# A nanobody against the ribonuclease P protein component

An arginine projects from a helix of our target, one turn from a lysine and beside an exposed β-strand. What should a binder put against such a surface? The target is the ribonuclease P protein component from Micrococcales, and the binder is a 124-residue nanobody. Every structure and outcome here comes from a model's prediction, and none from an experiment.

Target sequence: MVVVQMRTHSMTDPGPTRVGFVVSKAVGDAVTRNRVKRILRHAVAARLSQIGEGQDIVIRALPSASHGVSTTGSRRLRAEVDTLLDRVCESSPSRPSPLVSR

Starting nanobody: QVQLQESGGGLVQAGGSLKLSCTASGLISSIDIMGWFRQIARKKREFVASINIRSGTTNYLDSVKGRFIISRDDAKNTLYLQMNSLKPEDTAVYYCAALRYNYGPDVDSLTLYWGQGTQVTVSS

The two are predicted to dock like this:
């Protein structure tokens, strides 16, 4: 349902970590896209402790992410993000942190 | 563009109290959430407490709820963590964090800023 890409900044000027959430019109209407964005933002916010400094991360929703607005689909979407973040961060996961907007 | 500096760490006996400070500078008007994380030796950094800058809504790690109080002084751009009834298991490096969200039609983003950390040691 999603693709995750990560790039580490230069060691001499690491800068803050940035995460982009790309959810195009191919995913669905505005209501669907906003729900998918919210799920993705909350999934990342719960795992900020694992991401650290100096990272650029892009999470791109594929059209199948529209299924993530259902109860079952939302759990699968969150689990997929968790798995992909674990892989790109190259570390054992810690318990997620509940630093959430709204 | 945002810089965070923690202070107030140190050595304290179990049952004691300590107050951490985090001063934010730079483009701070765009910060949405500030919070505290801690790193216990050889473990991953864990969430401790957060405050939403505009609503004042707070969240706490269950094991610190009732003992730790997050607060903010808007005039000084300073985040605080009052730590009471400290236990040896609270020993960690404490990090200040700030989170900025941007919302767009197709793309949302978040930016995460970390401080350098301050050591808290609780002796038995």
């Amino acid at each position: 349902m999603v693709v995750v890409q990560m790039r580490t900044h230069s060691m001499t000027d690491p800068g803050p970590t940035r995460v982009g959430f790309v959810v195009s019109k191919a995913v669905g209407d505005a209501v669907t896209r906003n729900r998918v964005k919210r799920i993705l933002r909350h999934a990342v916010a719960a795992r900020l402790s694992q991401i650290g400094e100096g990272q650029d991360i892009v999470i791109r929703a594929l059209p199948s992410a529209s299924h993530g607005v259902s109860t079952t689909g939302s759990r699968r979407l969150r689990a997929e993000v968790d798995t992909l973040l674990d892989r790109v961060c190259e570390s054992s996961p810690s318990r997620p942190s509940p630093l959430v907007s709204r | 563009q945002v810089q965070l500096q923690e202070s107030g760490g140190g050595l304290v006996q179990a049952g004691g109290s300590l107050k951490l400070s985090c001063t934010a500078s730079g483009l701070i008007s765009s910060i949405d959430i500030m919070g505290w994380f801690r790193q216990i030796a050889r473990k991953k950094r864990e969430f401790v407490a957060s405050i939403n800058i505009r609503s004042g809504t707070t969240n706490y790690l269950d094991s610190v709820k009732g003992r730790f109080i997050i607060s903010r002084d808007d005039a000084k751009n300073t985040l605080y963590l009052q730590m009471n009834s400290l236990k040896p298991e609270d020993t960690a490096v404490y990090y200040c964090a700030a989170l900025r969200y941007n919302y767009g039609p197709d793309v949302d983003s978040l930016t995460l800023y970390w401080g350098q950390g301050t050591q808290v040691t609780v002796s038995s």

Numbering runs sequentially along each chain, without an antibody numbering scheme. That arginine is the target's Arg41, and the lysine is Lys37. The nanobody's CDR3 loop lies alongside the target's strand, making backbone hydrogen bonds from Thr17 to Val23. Every mutation is made in the nanobody, and each mutant is built on, and compared with, the best design so far.

## The CDR3 strand

Is predicted binding gained or reduced with T111I? Reduced. The binder's Thr111 rests against the target's Pro16 and Arg18, and isoleucine touches the same residues. The larger, greasier side chain finds no new partner, though the contacts do not explain the loss. Threonine stays.

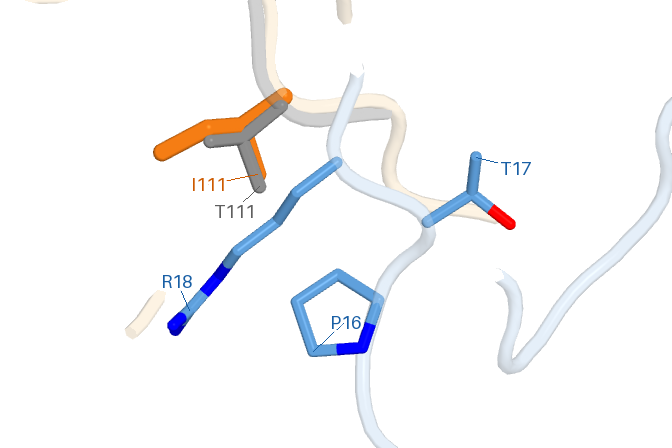
T111I beside the target's Pro16, Thr17 and Arg18, with the old side chain in gray, the new one in orange and target residues in blue. Throughout, dashed lines are the polar contacts of just the one model drawn; the text counts only contacts that most of the models share.

Would you expect L110M to keep, gain or lose binding? It is likely to gain. Like leucine, methionine makes a backbone hydrogen bond with the target's Val19 and nestles against Val19, Phe21 and Val44. A few contacts elsewhere even disappear, so the gain may come from how a flexible, unbranched side chain fits this hydrophobic groove between strand and helix. L110M is carried forward.

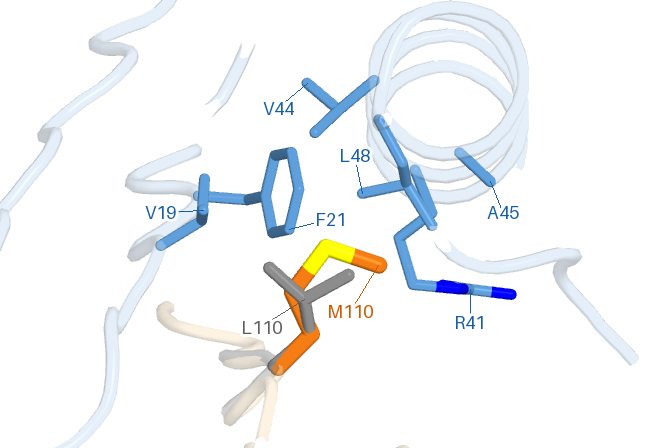
L110M among the target's Val19, Phe21, Arg41, Val44, Ala45 and Leu48.

What does V107T do to complex formation? It is predicted to leave it essentially unaffected. The binder's Val107 leans on the target's Val22, while threonine only grazes Phe21, Val22 and Lys37. Threonine has nearly the shape of valine, which may be enough here. With nothing gained, valine stays.

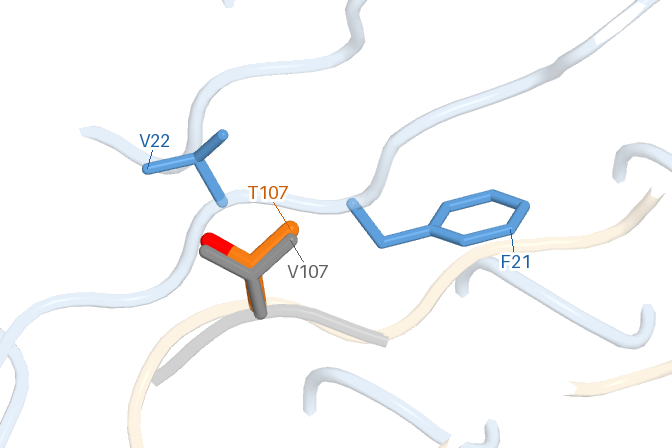
V107T next to the target's Phe21 and Val22.

Is binding gained or reduced with V107S? The prediction is that it is reduced. Serine still touches the target's Val22, so no partner is lost. But valine and threonine both branch at the β-carbon, a shape that favors an extended backbone, and serine does not. Branching may therefore matter more than polarity at this position, and we keep valine.

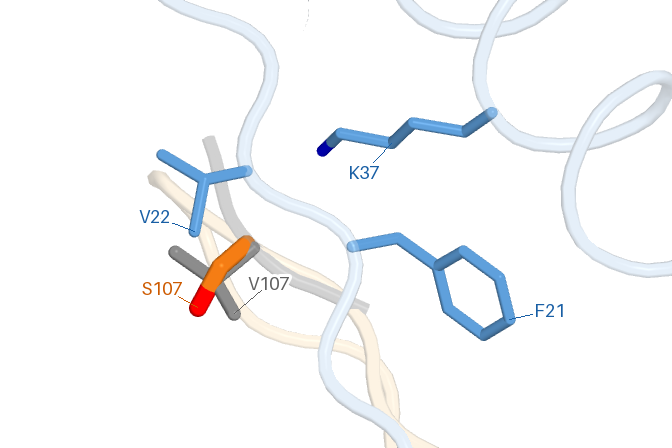
V107S with the target's Phe21, Val22 and Lys37.

## Around Arg41 and along the strand

Should Y101W+N102E keep, gain or lose binding? This mutant is likely to gain. The binder's Tyr101 lay against the target's Arg41, and tryptophan keeps that contact while reaching Phe21 and Val100. Position 102 has no lasting contact as either asparagine or glutamate. Nearby, the binder's Asp108 settles against Arg41, Met110 trades the target's Phe21 for Leu48, and Trp114 picks up the target's Gly52.

A broader ring is an appealing explanation, but extra negative charge could also suit this basic target, and we cannot divide the credit. Both mutations are carried forward.

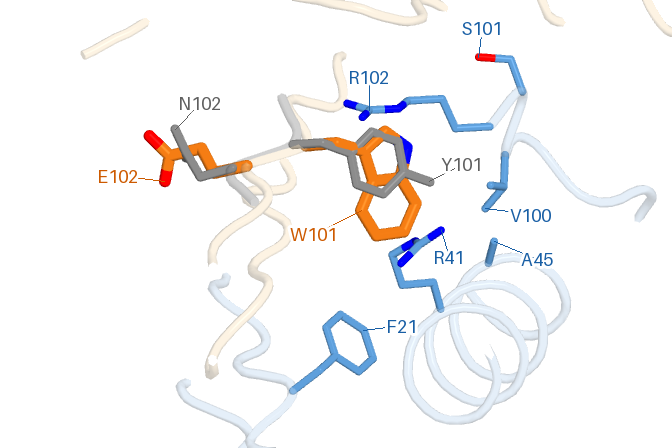
Y101W+N102E with the target's Phe21, Arg41, Ala45, Val100, Ser101 and Arg102.

How does S109G affect complex formation? It is predicted to disfavor it. The binder's Ser109 only brushes the target's Val19, Gly20 and Phe21, and glycine brushes Val19 and Phe21. Other binder residues actually gain hydrophobic contacts, so contacts alone do not account for the result. Glycine may loosen a backbone that has to stay extended. Serine remains.

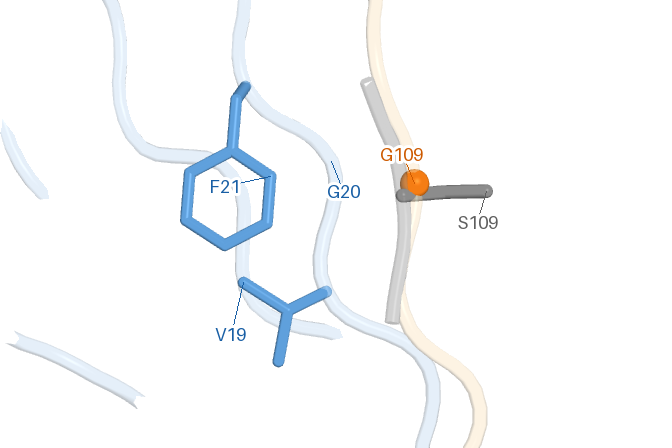
S109G opposite the target's Val19, Gly20 and Phe21.

Is predicted binding gained or reduced with Y113D? Sharply reduced. The binder's Tyr113 covers the target's Pro16, a familiar pairing of an aromatic ring with proline, whereas aspartate holds no lasting contact. Leu112 shifts from the target's Ile51 to Leu48, and the binder's Phe37 and Leu99 lose contacts on the helix. The ring probably helps seat this whole end of the interface, and it stays.

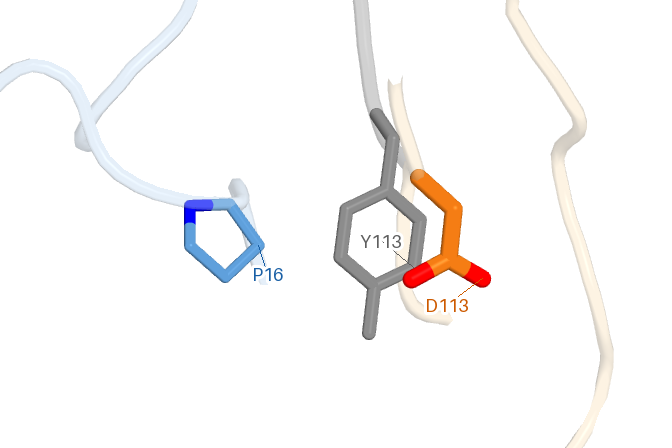
Y113D beside the target's Pro16.

Do you expect L112Y to keep, gain or lose binding? It is likely to lose a great deal. The binder's Leu112 makes a backbone hydrogen bond with the target's Thr17 and tucks against Ile51. With tyrosine, the model cannot place the nanobody reliably, so there are no new contacts to interpret. Perhaps the rigid ring and its hydroxyl do not fit the space that leucine fills. We keep leucine.

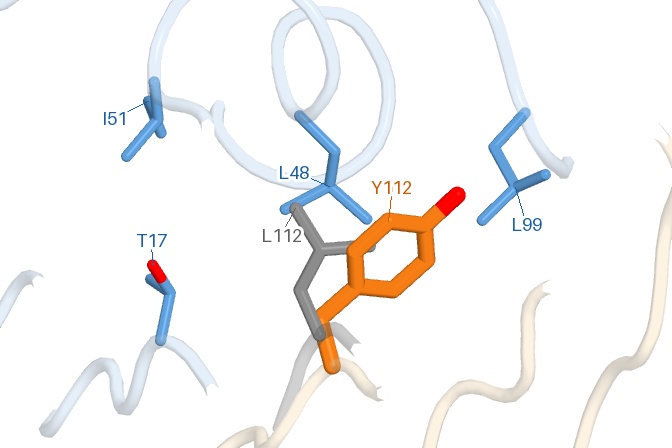
L112Y with the target's Thr17, Leu48, Ile51 and Leu99.

What happens to complex formation with Y103I+S109F? It is predicted to be disfavored. The binder's Tyr103 touches the target's Arg41 and Arg102, and isoleucine retains only Arg41. At position 109, phenylalanine presses on the target's Gly20, which serine merely skimmed. Losing one ring or adding the other could be responsible, and neither mutation is kept.

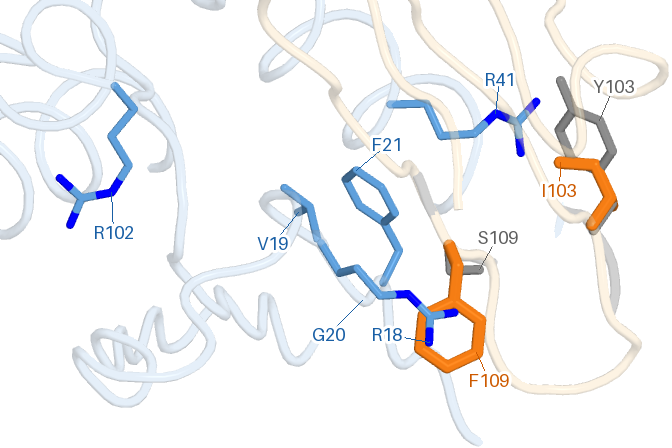
Y103I+S109F with the target's Arg18, Val19, Gly20, Phe21, Arg41 and Arg102.

## CDR2 and the first half of CDR3

Is binding gained or reduced with N59L? Neither; it is predicted to be about the same. In the binder's CDR2, Asn59 hardly reaches Pro98 in the target's C-terminal tail, and leucine makes closer contact with it. A contact on a possibly mobile tail may be worth little. Asparagine stays.

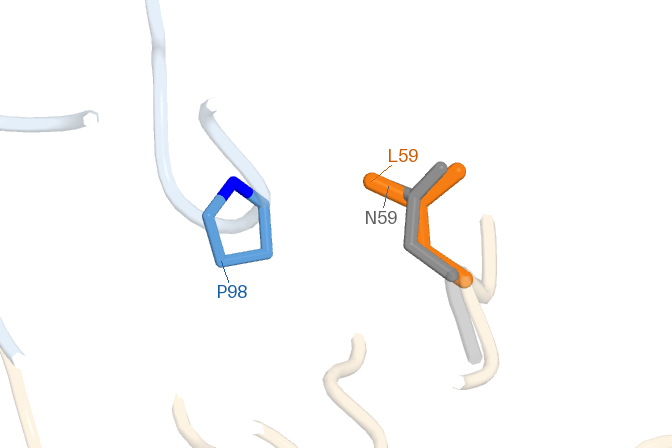
N59L near the target's Pro98.

Is Y103H expected to keep, gain or lose binding? It is likely to lose. Histidine stays against the target's Arg41 but gives up Arg102. The binder's Asp108 also fits less closely against Arg41, and Trp114 loses both its hydrogen bond to the backbone of the target's Ile51 and its contact with Gly52. A smaller, more polar ring may be a poorer partner for arginine, so tyrosine remains.

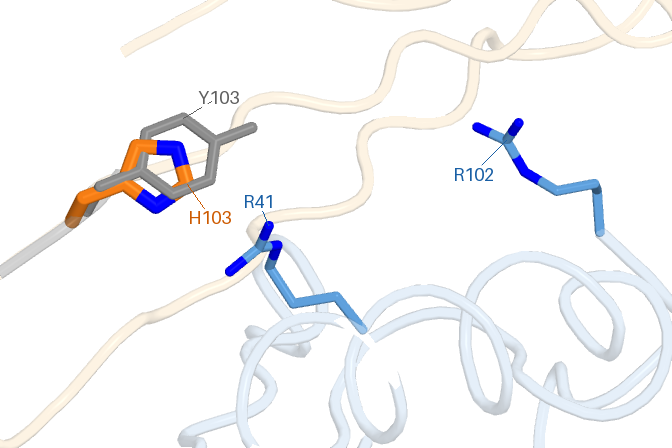
Y103H beside the target's Arg41 and Arg102.

What would you predict for complex formation with L99I? It is predicted to be favored. The binder's Leu99 sits against the target's Leu48, and so does isoleucine. Unchanged partners cannot explain the gain, though moving the branch nearer the backbone might improve the fit or steady the base of CDR3. L99I joins the best design so far.

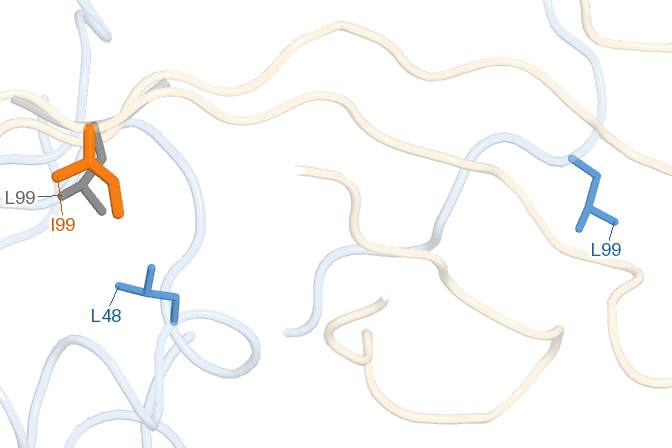
The binder's L99I with the target's Leu48 and Leu99.

Is predicted binding gained or reduced with Y103R? Reduced. In the best design so far, Tyr103 rests on the target's Arg41. Arginine reaches both Arg41 and Arg102, but brings its own positive charge close to Arg41, and the binder's Trp114 slips off the target's Gly52. Repulsion plausibly outweighs the added contact, and tyrosine stays.

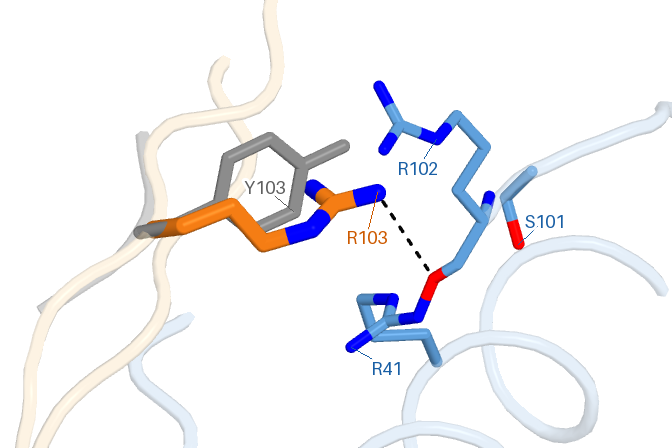
Y103R with the target's Arg41, Ser101 and Arg102.

Should I53L keep, gain or lose binding? It is likely to keep it. Neither isoleucine nor leucine at this CDR2 position has a persistent contact with the target, so it is no surprise that the swap does little. We leave isoleucine in place.

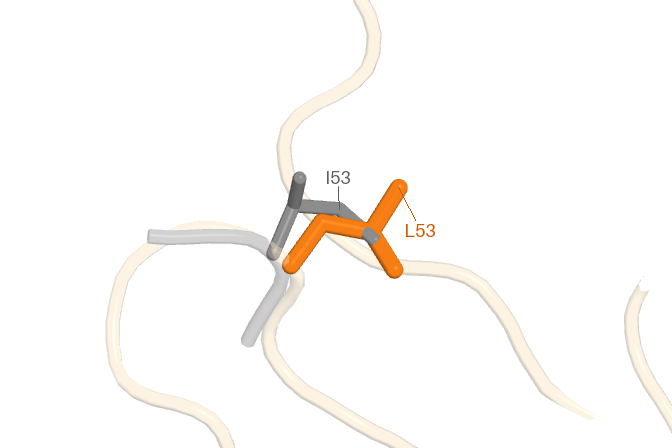
I53L, with no target residue near enough to be drawn.

## The basic helix and its neighboring strand

How does Y103E+D106Q affect complex formation? It is predicted to disfavor it strongly. You might expect glutamate to pair with the target's Arg41, yet it forms no lasting contact where tyrosine had one. The binder's Asp106 made a backbone hydrogen bond with the target's Val23, while glutamine only skims Phe21, Val22 and Val23. Asp108 also loosens against Arg41, and Trp114 leaves the target's Gly52. Either mutation could do the damage, and both are dropped.

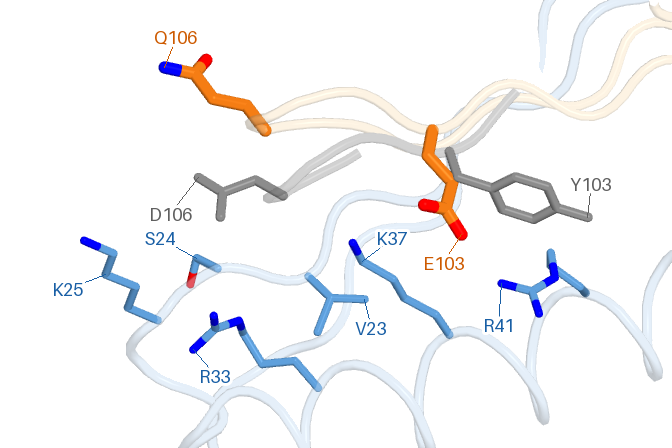
Y103E+D106Q with the target's Val23, Ser24, Lys25, Arg33, Lys37 and Arg41.

Is binding gained or reduced with Y103F? Neither; the prediction is about unchanged. Phenylalanine keeps tyrosine's contact with the target's Arg41 and also touches Arg102. The hydroxyl thus seems dispensable. Set beside the other mutants at position 103, this suggests that an uncharged six-membered aromatic ring is what suits the arginine. Tyrosine is retained.

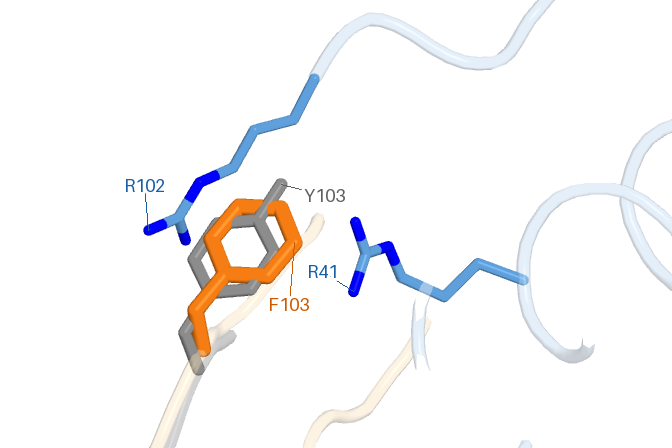
Y103F against the target's Arg41 and Arg102.

Would you expect V107T+T111I to keep, gain or lose binding? It is likely to keep it. Thr107 again only grazes the target's Phe21, Val22 and Lys37, where valine leaned on Val22. Ile111 adds the target's Arg18 to threonine's contact with Pro16. Elsewhere, the binder's Trp101 reaches the target's Ala45, and its Arg45 loses a hydrogen bond to the target's Ser49.

Recall that T111I alone set back the starting design. Its cost may depend on the surrounding sequence, but we cannot tell whether V107T or the mutations adopted since make the difference. The pair is not kept.

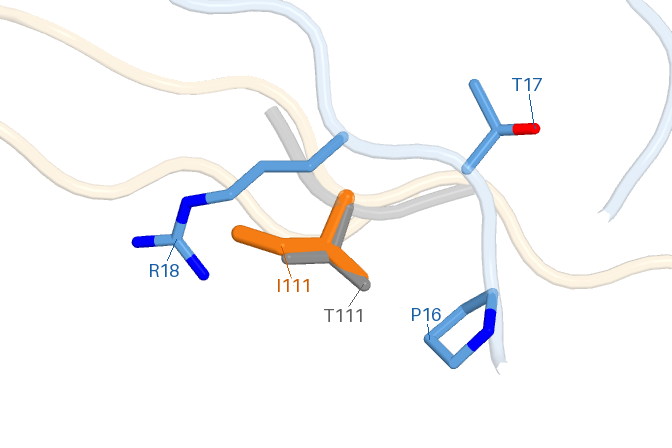
The T111I mutation of this pair, with the target's Pro16, Thr17 and Arg18.

What does D108G do to complex formation? It is predicted to disfavor it severely. The binder's Asp108 forms salt bridges with the target's Lys37 and Arg41, while lying against Phe21 and hydrogen-bonding to its backbone. With glycine, the model finds no dependable arrangement of the complex. Removing the charge and loosening the strand probably both contribute. Aspartate stays.

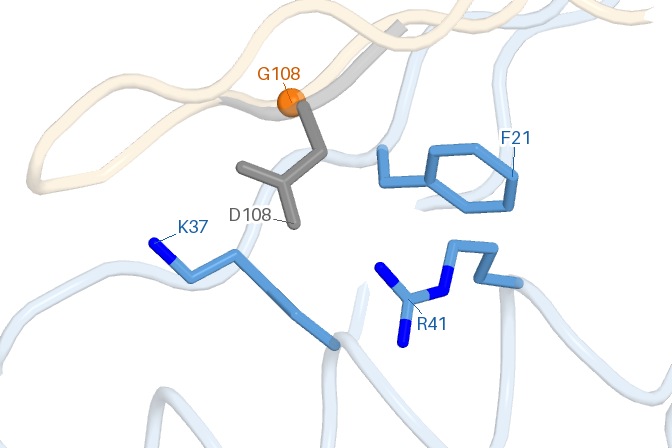
D108G with the target's Phe21, Lys37 and Arg41.

## The whole interface

The best design overall carries L99I+Y101W+N102E+L110M. It is predicted to bind far better than the starting nanobody, and its interface is modelled with confidence.

Final nanobody: QVQLQESGGGLVQAGGSLKLSCTASGLISSIDIMGWFRQIARKKREFVASINIRSGTTNYLDSVKGRFIISRDDAKNTLYLQMNSLKPEDTAVYYCAAIRWEYGPDVDSMTLYWGQGTQVTVSS

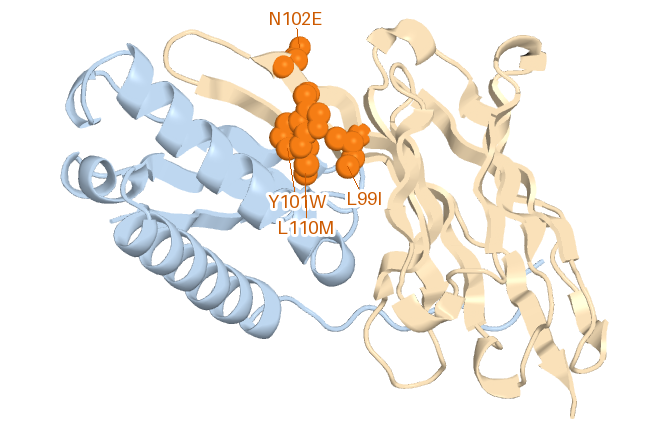
The final complex, with the target in pale blue, the binder in pale orange and the side chains that differ from the start as orange spheres.

So what does this target want from a binder? The predictions favor an extended CDR3 whose positions 106, 108, 110 and 112 pair, backbone to backbone, with the target's Val23, Phe21, Val19 and Thr17. Along that strand, they favor a β-branched residue at 107, serine at 109, and above all aspartate at 108, facing the target's Lys37 and Arg41.

Around Arg41, the predictions favor aromatic rings: tyrosine or phenylalanine at binder position 103, and tryptophan at 101, although that was tested only together with glutamate at 102. Against the target's hydrophobic patch of Val19, Val44, Leu48 and Ile51, they favor methionine at 110, isoleucine at 99 and leucine at 112, with Tyr113 covering the target's Pro16. The framework's Phe37, Arg45 and Trp114 complete the modelled interface, but were never varied.

The predictions argue against glycine at 108 or 109, serine at 107, tyrosine at 112, aspartate at 113, and histidine or a positive charge at 103. The CDR2 mutations tried made little difference. On this target, computed gains come with refining CDR3's side chains while preserving its strand pairing and its central aspartate.